# Nanobody substitutions at an interface with HisIE

## The binding site

The starting design is a 123-residue nanobody modelled against a sequence from the bacterial histidine biosynthesis bifunctional protein HisIE.

Target sequence: MSEQPPQLRAAVVQDAATQQVLMLAWMDTEALERTIATGEVHFWSRSRRRLWRKGETSGNVLLLRDLSIDCDGDAILVRATPTGPVCHTGAATCFRPLTDGDR

Starting nanobody: EVQLVESGGGVVQPGGSLRLSCAASGFTFSTKAMYWYRQAAGIERELIASINADGSTNYVDSVKGRFTISRDNSENTMYLQMNSLRAEDTGLYYCTAFVLLYRRGGLYIAKYWGQGTLVTVSS

All structures here are computational predictions, and each outcome comes from evaluating the predicted interface, not from experiment. Residues are numbered sequentially along each chain, without an antibody numbering scheme.

The nanobody spans a target helix, including T29 to T38, and a target strand, including L64 to I69. Its A33 in CDR1 and A53 in CDR2 form main-chain hydrogen bonds with target I36 and A37, respectively. Framework residues Y37 and L47 meet target R65, while CDR3 lies across both helix and strand. Each round alters the current lead, the best nanobody up to that point.

## CDR3 across the helix and strand

Round 1 combines L100→F and I109→L in CDR3, and predicted binding is reduced. Originally, L100 rests against target L32, E33 and I36, while I109 grazes target L32, L67 and I69. The variant cannot be placed reliably. Phenylalanine may be too bulky against the helix, but neither substitution is tested alone.

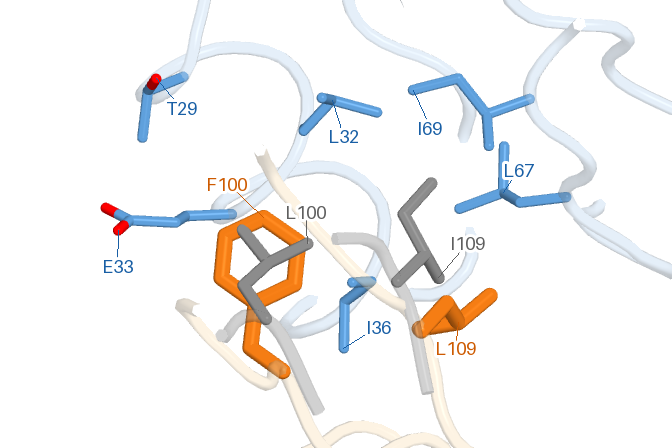
L100→F and I109→L, with old side chains in gray, new ones in orange and target T29, L32, E33, I36, L67 and I69 in blue. Only one of the repeated predictions is pictured each time, with dashes for its possible hydrogen bonds; the discussion ignores those that don't recur across predictions.

Round 2 pairs F98→Y with Y102→L, also in CDR3, and ranks worse than the starting design. F98 bridges target I36 on the helix and L64, D66 and L67 on the strand. Binder Y102 lies against target T29 and hydrogen-bonds to target E33. The changes add a hydroxyl to a largely nonpolar contact and remove a hydrogen-bonding side chain. Either could matter, and no dependable pose emerges to distinguish them.

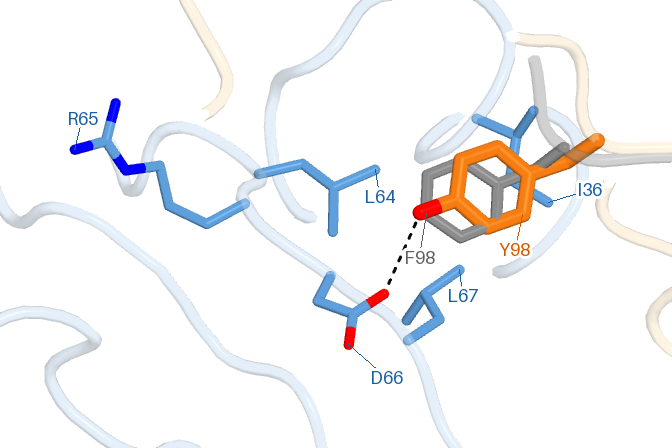
F98→Y beside target I36, L64, R65, D66 and L67.

In round 3, K111→A in CDR3 is predicted to impair binding. The lysine forms a salt bridge with target D66, which alanine cannot supply. Loss of that charge pair is a plausible cause, although the variant's position on the target is uncertain.

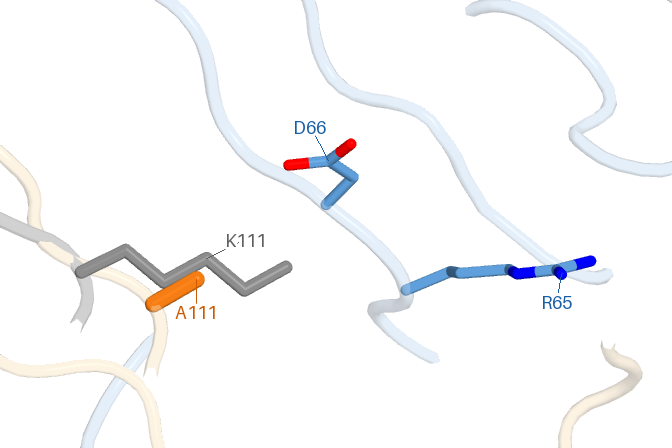
K111→A with target R65 and D66.

Round 4 introduces L107→P in CDR3 and is less likely to bind, by the model. The leucine sits against target R9, whereas the proline variant has no trustworthy placement. Proline restricts the backbone and lacks an amide hydrogen, so it may distort the loop as well as shorten the side chain's reach.

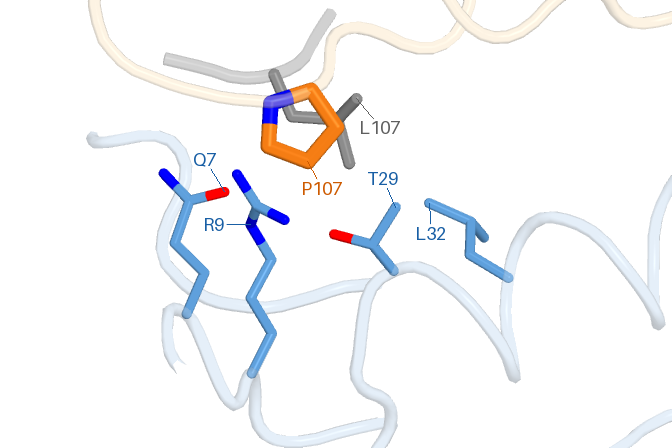
L107→P near target Q7, R9, T29 and L32.

With K111→R in round 5, predicted binding is improved over the starting design. Arginine retains the salt bridge to target D66 and adds a hydrogen bond to the backbone of target R65. Its broad guanidinium group probably helps by serving both partners at once. Elsewhere, binder A33 gains a main-chain hydrogen bond with target A37, and binder A53 settles against that same residue. This variant becomes the current lead.

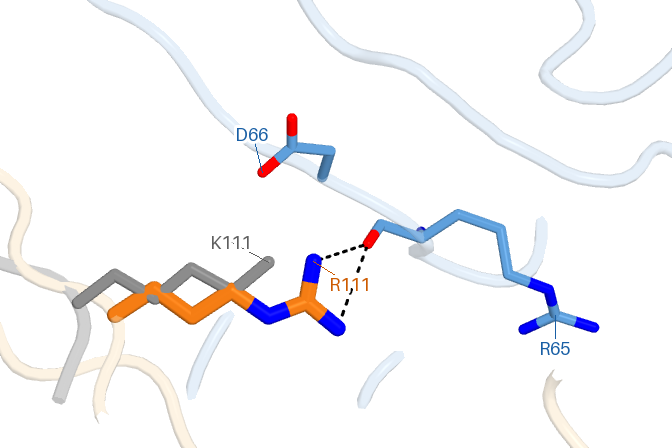
K111→R alongside target R65 and D66.

## CDR2 and CDR3 near charged target residues

Round 6 makes S56→R in CDR2, which is predicted to be advantageous. Serine has no persistent target contact, while arginine just reaches E40 in the target loop after the helix. The contact is light, but attraction between opposite charges could account for the gain. R56 joins R111 in the current lead.

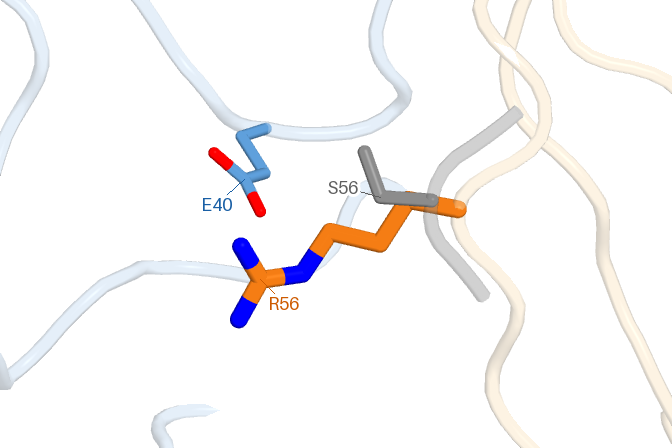
S56→R with target E40.

Round 7 combines L107→D and R111→T in CDR3, and predicted binding is greatly reduced. In the current lead, L107 only brushes target R9, T29, L32 and I69, and the new aspartate forms a salt bridge with that R9. Threonine, however, gives up the bonds to target R65 and D66, leaving faint contact with target D66 and L67. Among other shifts, binder L100 loses its packing against target I36. Round 3 makes position 111 the likelier culprit, though this pair cannot establish that.

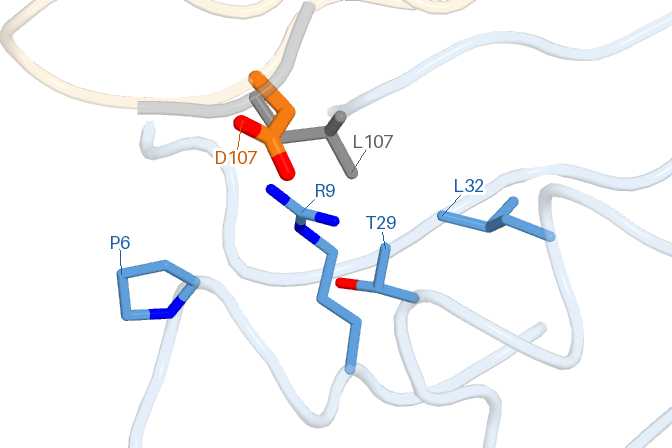
L107→D among target P6, R9, T29 and L32.

## The surface around target L64

In round 8, F98→Y alone is predicted to be strongly damaging. Tyrosine still lies against target I36, L64 and D66 and adds a hydrogen bond to the aspartate, but its packing with target L67 is lost. Binder K32 and A53 also lose packing against the helix, although A33 gains some. The new bond may not repay the cost of fitting a hydroxyl into this largely nonpolar site.

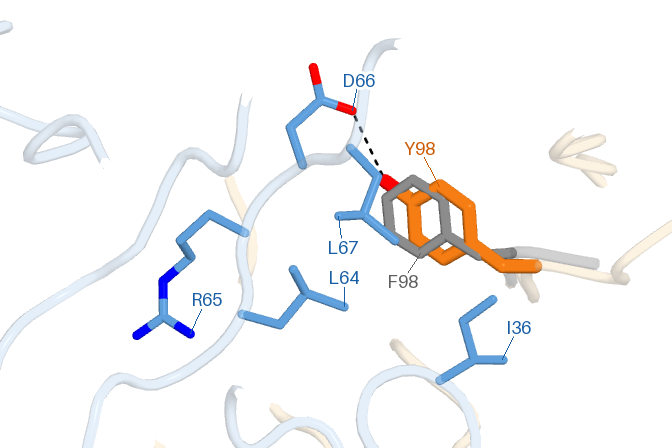
F98→Y with target I36 and strand residues L64 to L67.

Round 9 tests Y35→F in CDR1, and the variant ranks worse. Tyrosine makes glancing contact with target G39 and L64, whereas phenylalanine sits more firmly against that leucine. Binder Y37 gains a hydrogen bond to the backbone of target R65, and binder I109 gains packing with target L32. The hydroxyl appears useful, but these contacts do not explain why.

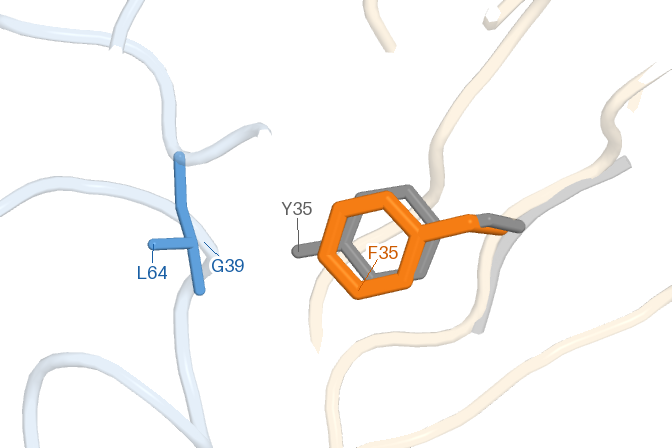
Y35→F next to target G39 and L64.

Round 10, F98→K in CDR3, leaves the nanobody far less likely to bind, by the model. The phenylalanine's contacts with target I36, L64, D66 and L67 give way to an unresolved binding arrangement. Although target D66 offers a possible charge partner, the surrounding hydrophobic side chains probably make a poor setting for lysine.

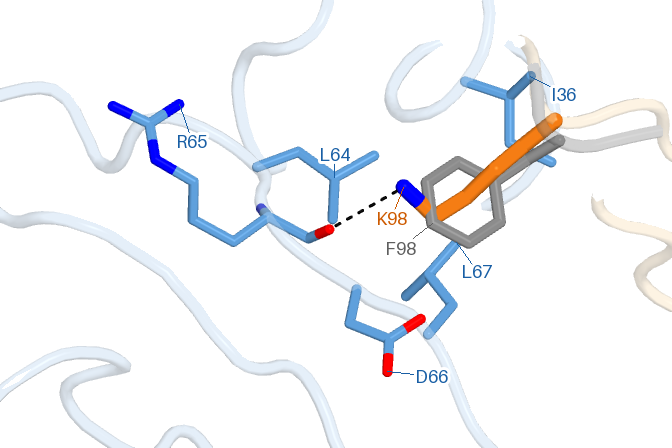
F98→K shown with target I36, L64, R65, D66 and L67.

Y35→I in round 11 is predicted to impair binding severely. Isoleucine keeps a marginal contact with target L64 but no longer reaches target G39. Binder A53 loses packing with target A37, while binder A33 gains packing on the helix and N58 a hydrogen bond to target E40. Since phenylalanine costs less, an aromatic ring may support this CDR1 surface better than a short, branched side chain.

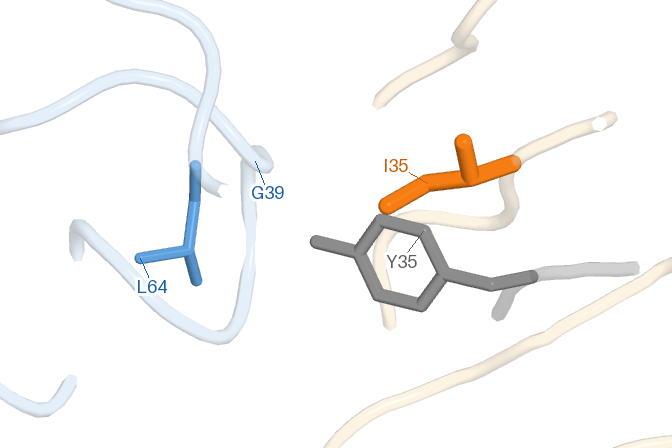
Y35→I near target G39 and L64.

## The helix and its adjoining loop

Round 12 makes Y102→F in CDR3, and predicted binding is essentially unchanged. The ring stays against target T29, while the hydrogen bond to target E33 disappears. That bond seems to contribute little, perhaps because water can replace it. The current lead keeps Y102.

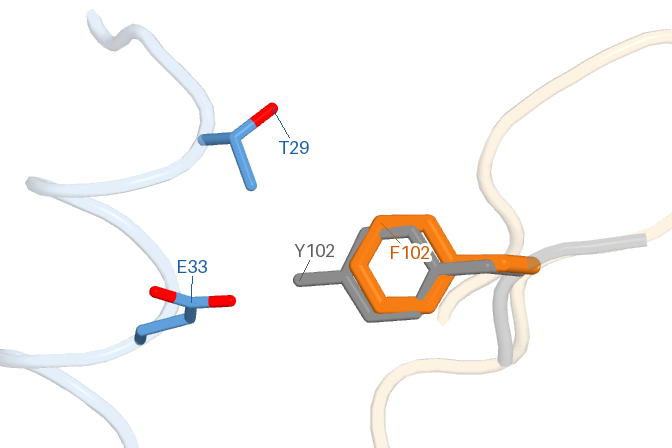
Y102→F beside target T29 and E33.

In round 13, A53→G in CDR2 is predicted to be damaging. Glycine preserves the main-chain hydrogen bond with target A37 but loses the packing that alanine provides there, and binder Y102 no longer rests on target T29. The methyl group may both fill a small space and limit the loop's flexibility.

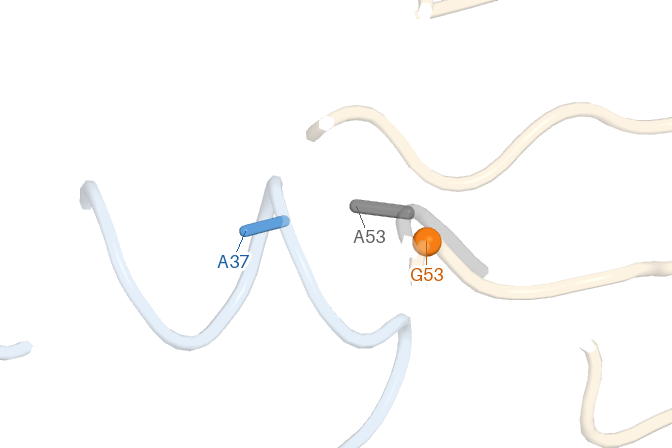
A53→G with target A37.

Round 14 introduces R56→T in CDR2 and ranks worse. The light contact with target E40 vanishes, and threonine, like the original serine, finds no lasting partner. Together with round 6, this suggests that length, positive charge or both are useful here.

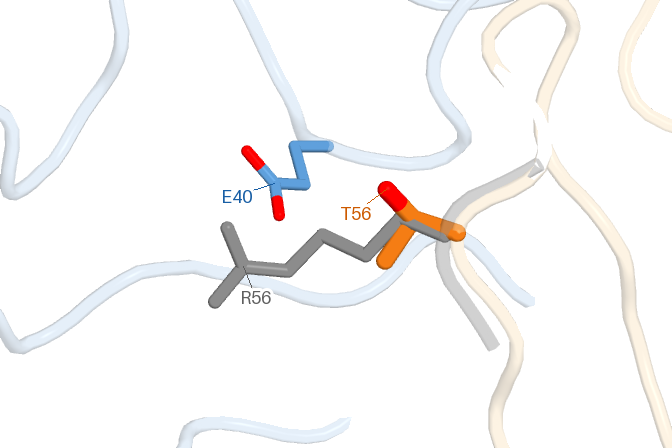
R56→T near target E40.

## Side chains facing the strand and helix

With Y35→E in round 15, predicted binding is sharply reduced. In place of tyrosine's light contacts with target G39 and L64, this CDR1 glutamate only skims the leucine, and binder R111 loses its salt bridge to target D66. Removing the ring and adding negative charge opposite a surface with acidic residues may both contribute.

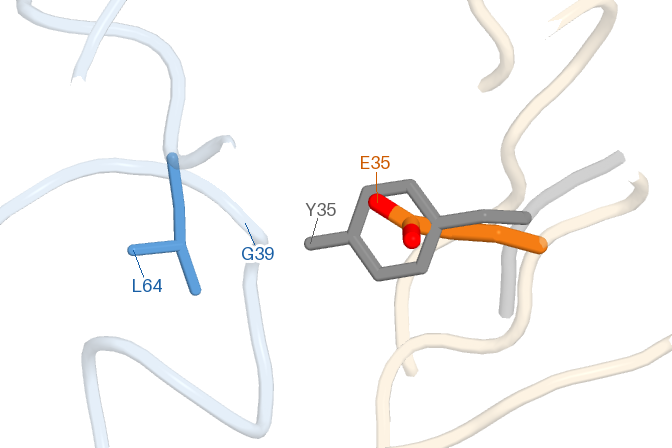
Y35→E alongside target G39 and L64.

Round 16 pairs D54→E in CDR2 with F98→I in CDR3, and is predicted to improve binding. Aspartate has no consistent target contact, whereas the longer glutamate reaches target R34 to form a salt bridge. Isoleucine maintains packing with target I36, L64 and D66, though not L67, and unlike tyrosine or lysine it introduces no polar group. Binder N52 also gains a hydrogen bond to the backbone of target T38. Both substitutions are retained, but neither can be credited separately.

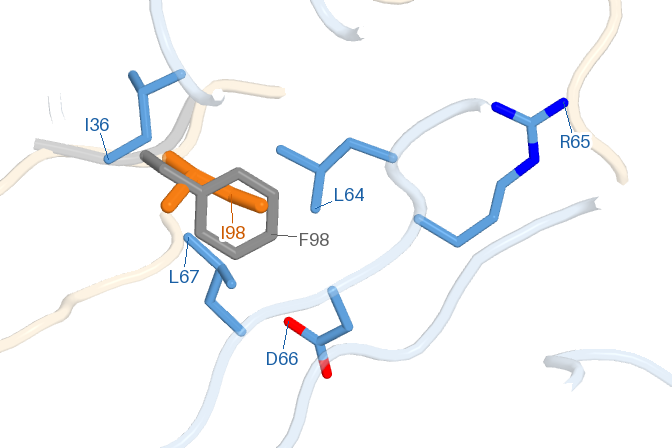
F98→I among target I36, L64, R65, D66 and L67.

## The interface as a whole

The best design carries D54→E, S56→R, F98→I and K111→R. It ranks far better than the starting nanobody, and its interface is predicted with confidence.

Final nanobody: EVQLVESGGGVVQPGGSLRLSCAASGFTFSTKAMYWYRQAAGIERELIASINAEGRTNYVDSVKGRFTISRDNSENTMYLQMNSLRAEDTGLYYCTAIVLLYRRGGLYIARYWGQGTLVTVSS

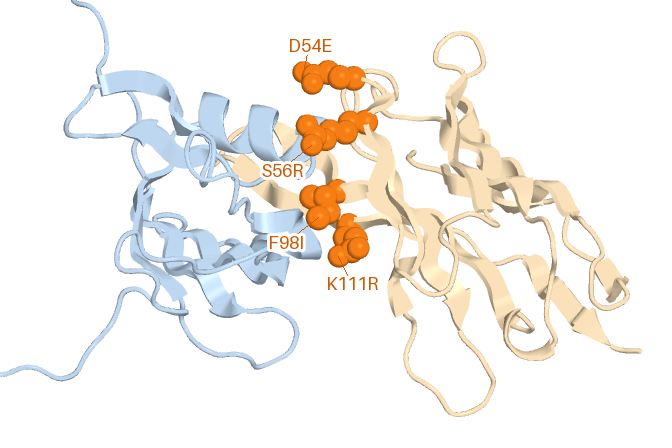
The final complex, with the target in pale blue, the nanobody in pale orange and side chains that differ from the start as orange spheres.

Against this target, the predictions favor a nonpolar center flanked by complementary charges. Binder position 98 joins the helix to the strand and suits phenylalanine or, alongside E54, isoleucine. Binder L100 covers target L32 and I36, although its replacement is tested only in a pair. Binder A33 and A53 hold the end of the helix through their backbones, with alanine preferred to glycine at 53. Either tyrosine or phenylalanine serves at 102, while tyrosine is the best residue tried at 35 despite its sparse contacts.

Around that center, the model prefers long, charged binder side chains: arginine at 111 for target D66 and the R65 backbone, arginine at 56 near target E40 and, less certainly, glutamate at 54 for target R34. It disfavors a hydroxyl or positive charge at 98, loss of the ring at 35, proline at 107 and short, neutral residues at 56 or 111. An added hydrogen bond or salt bridge does not by itself ensure better predicted binding, particularly when established packing or another charge pair is lost.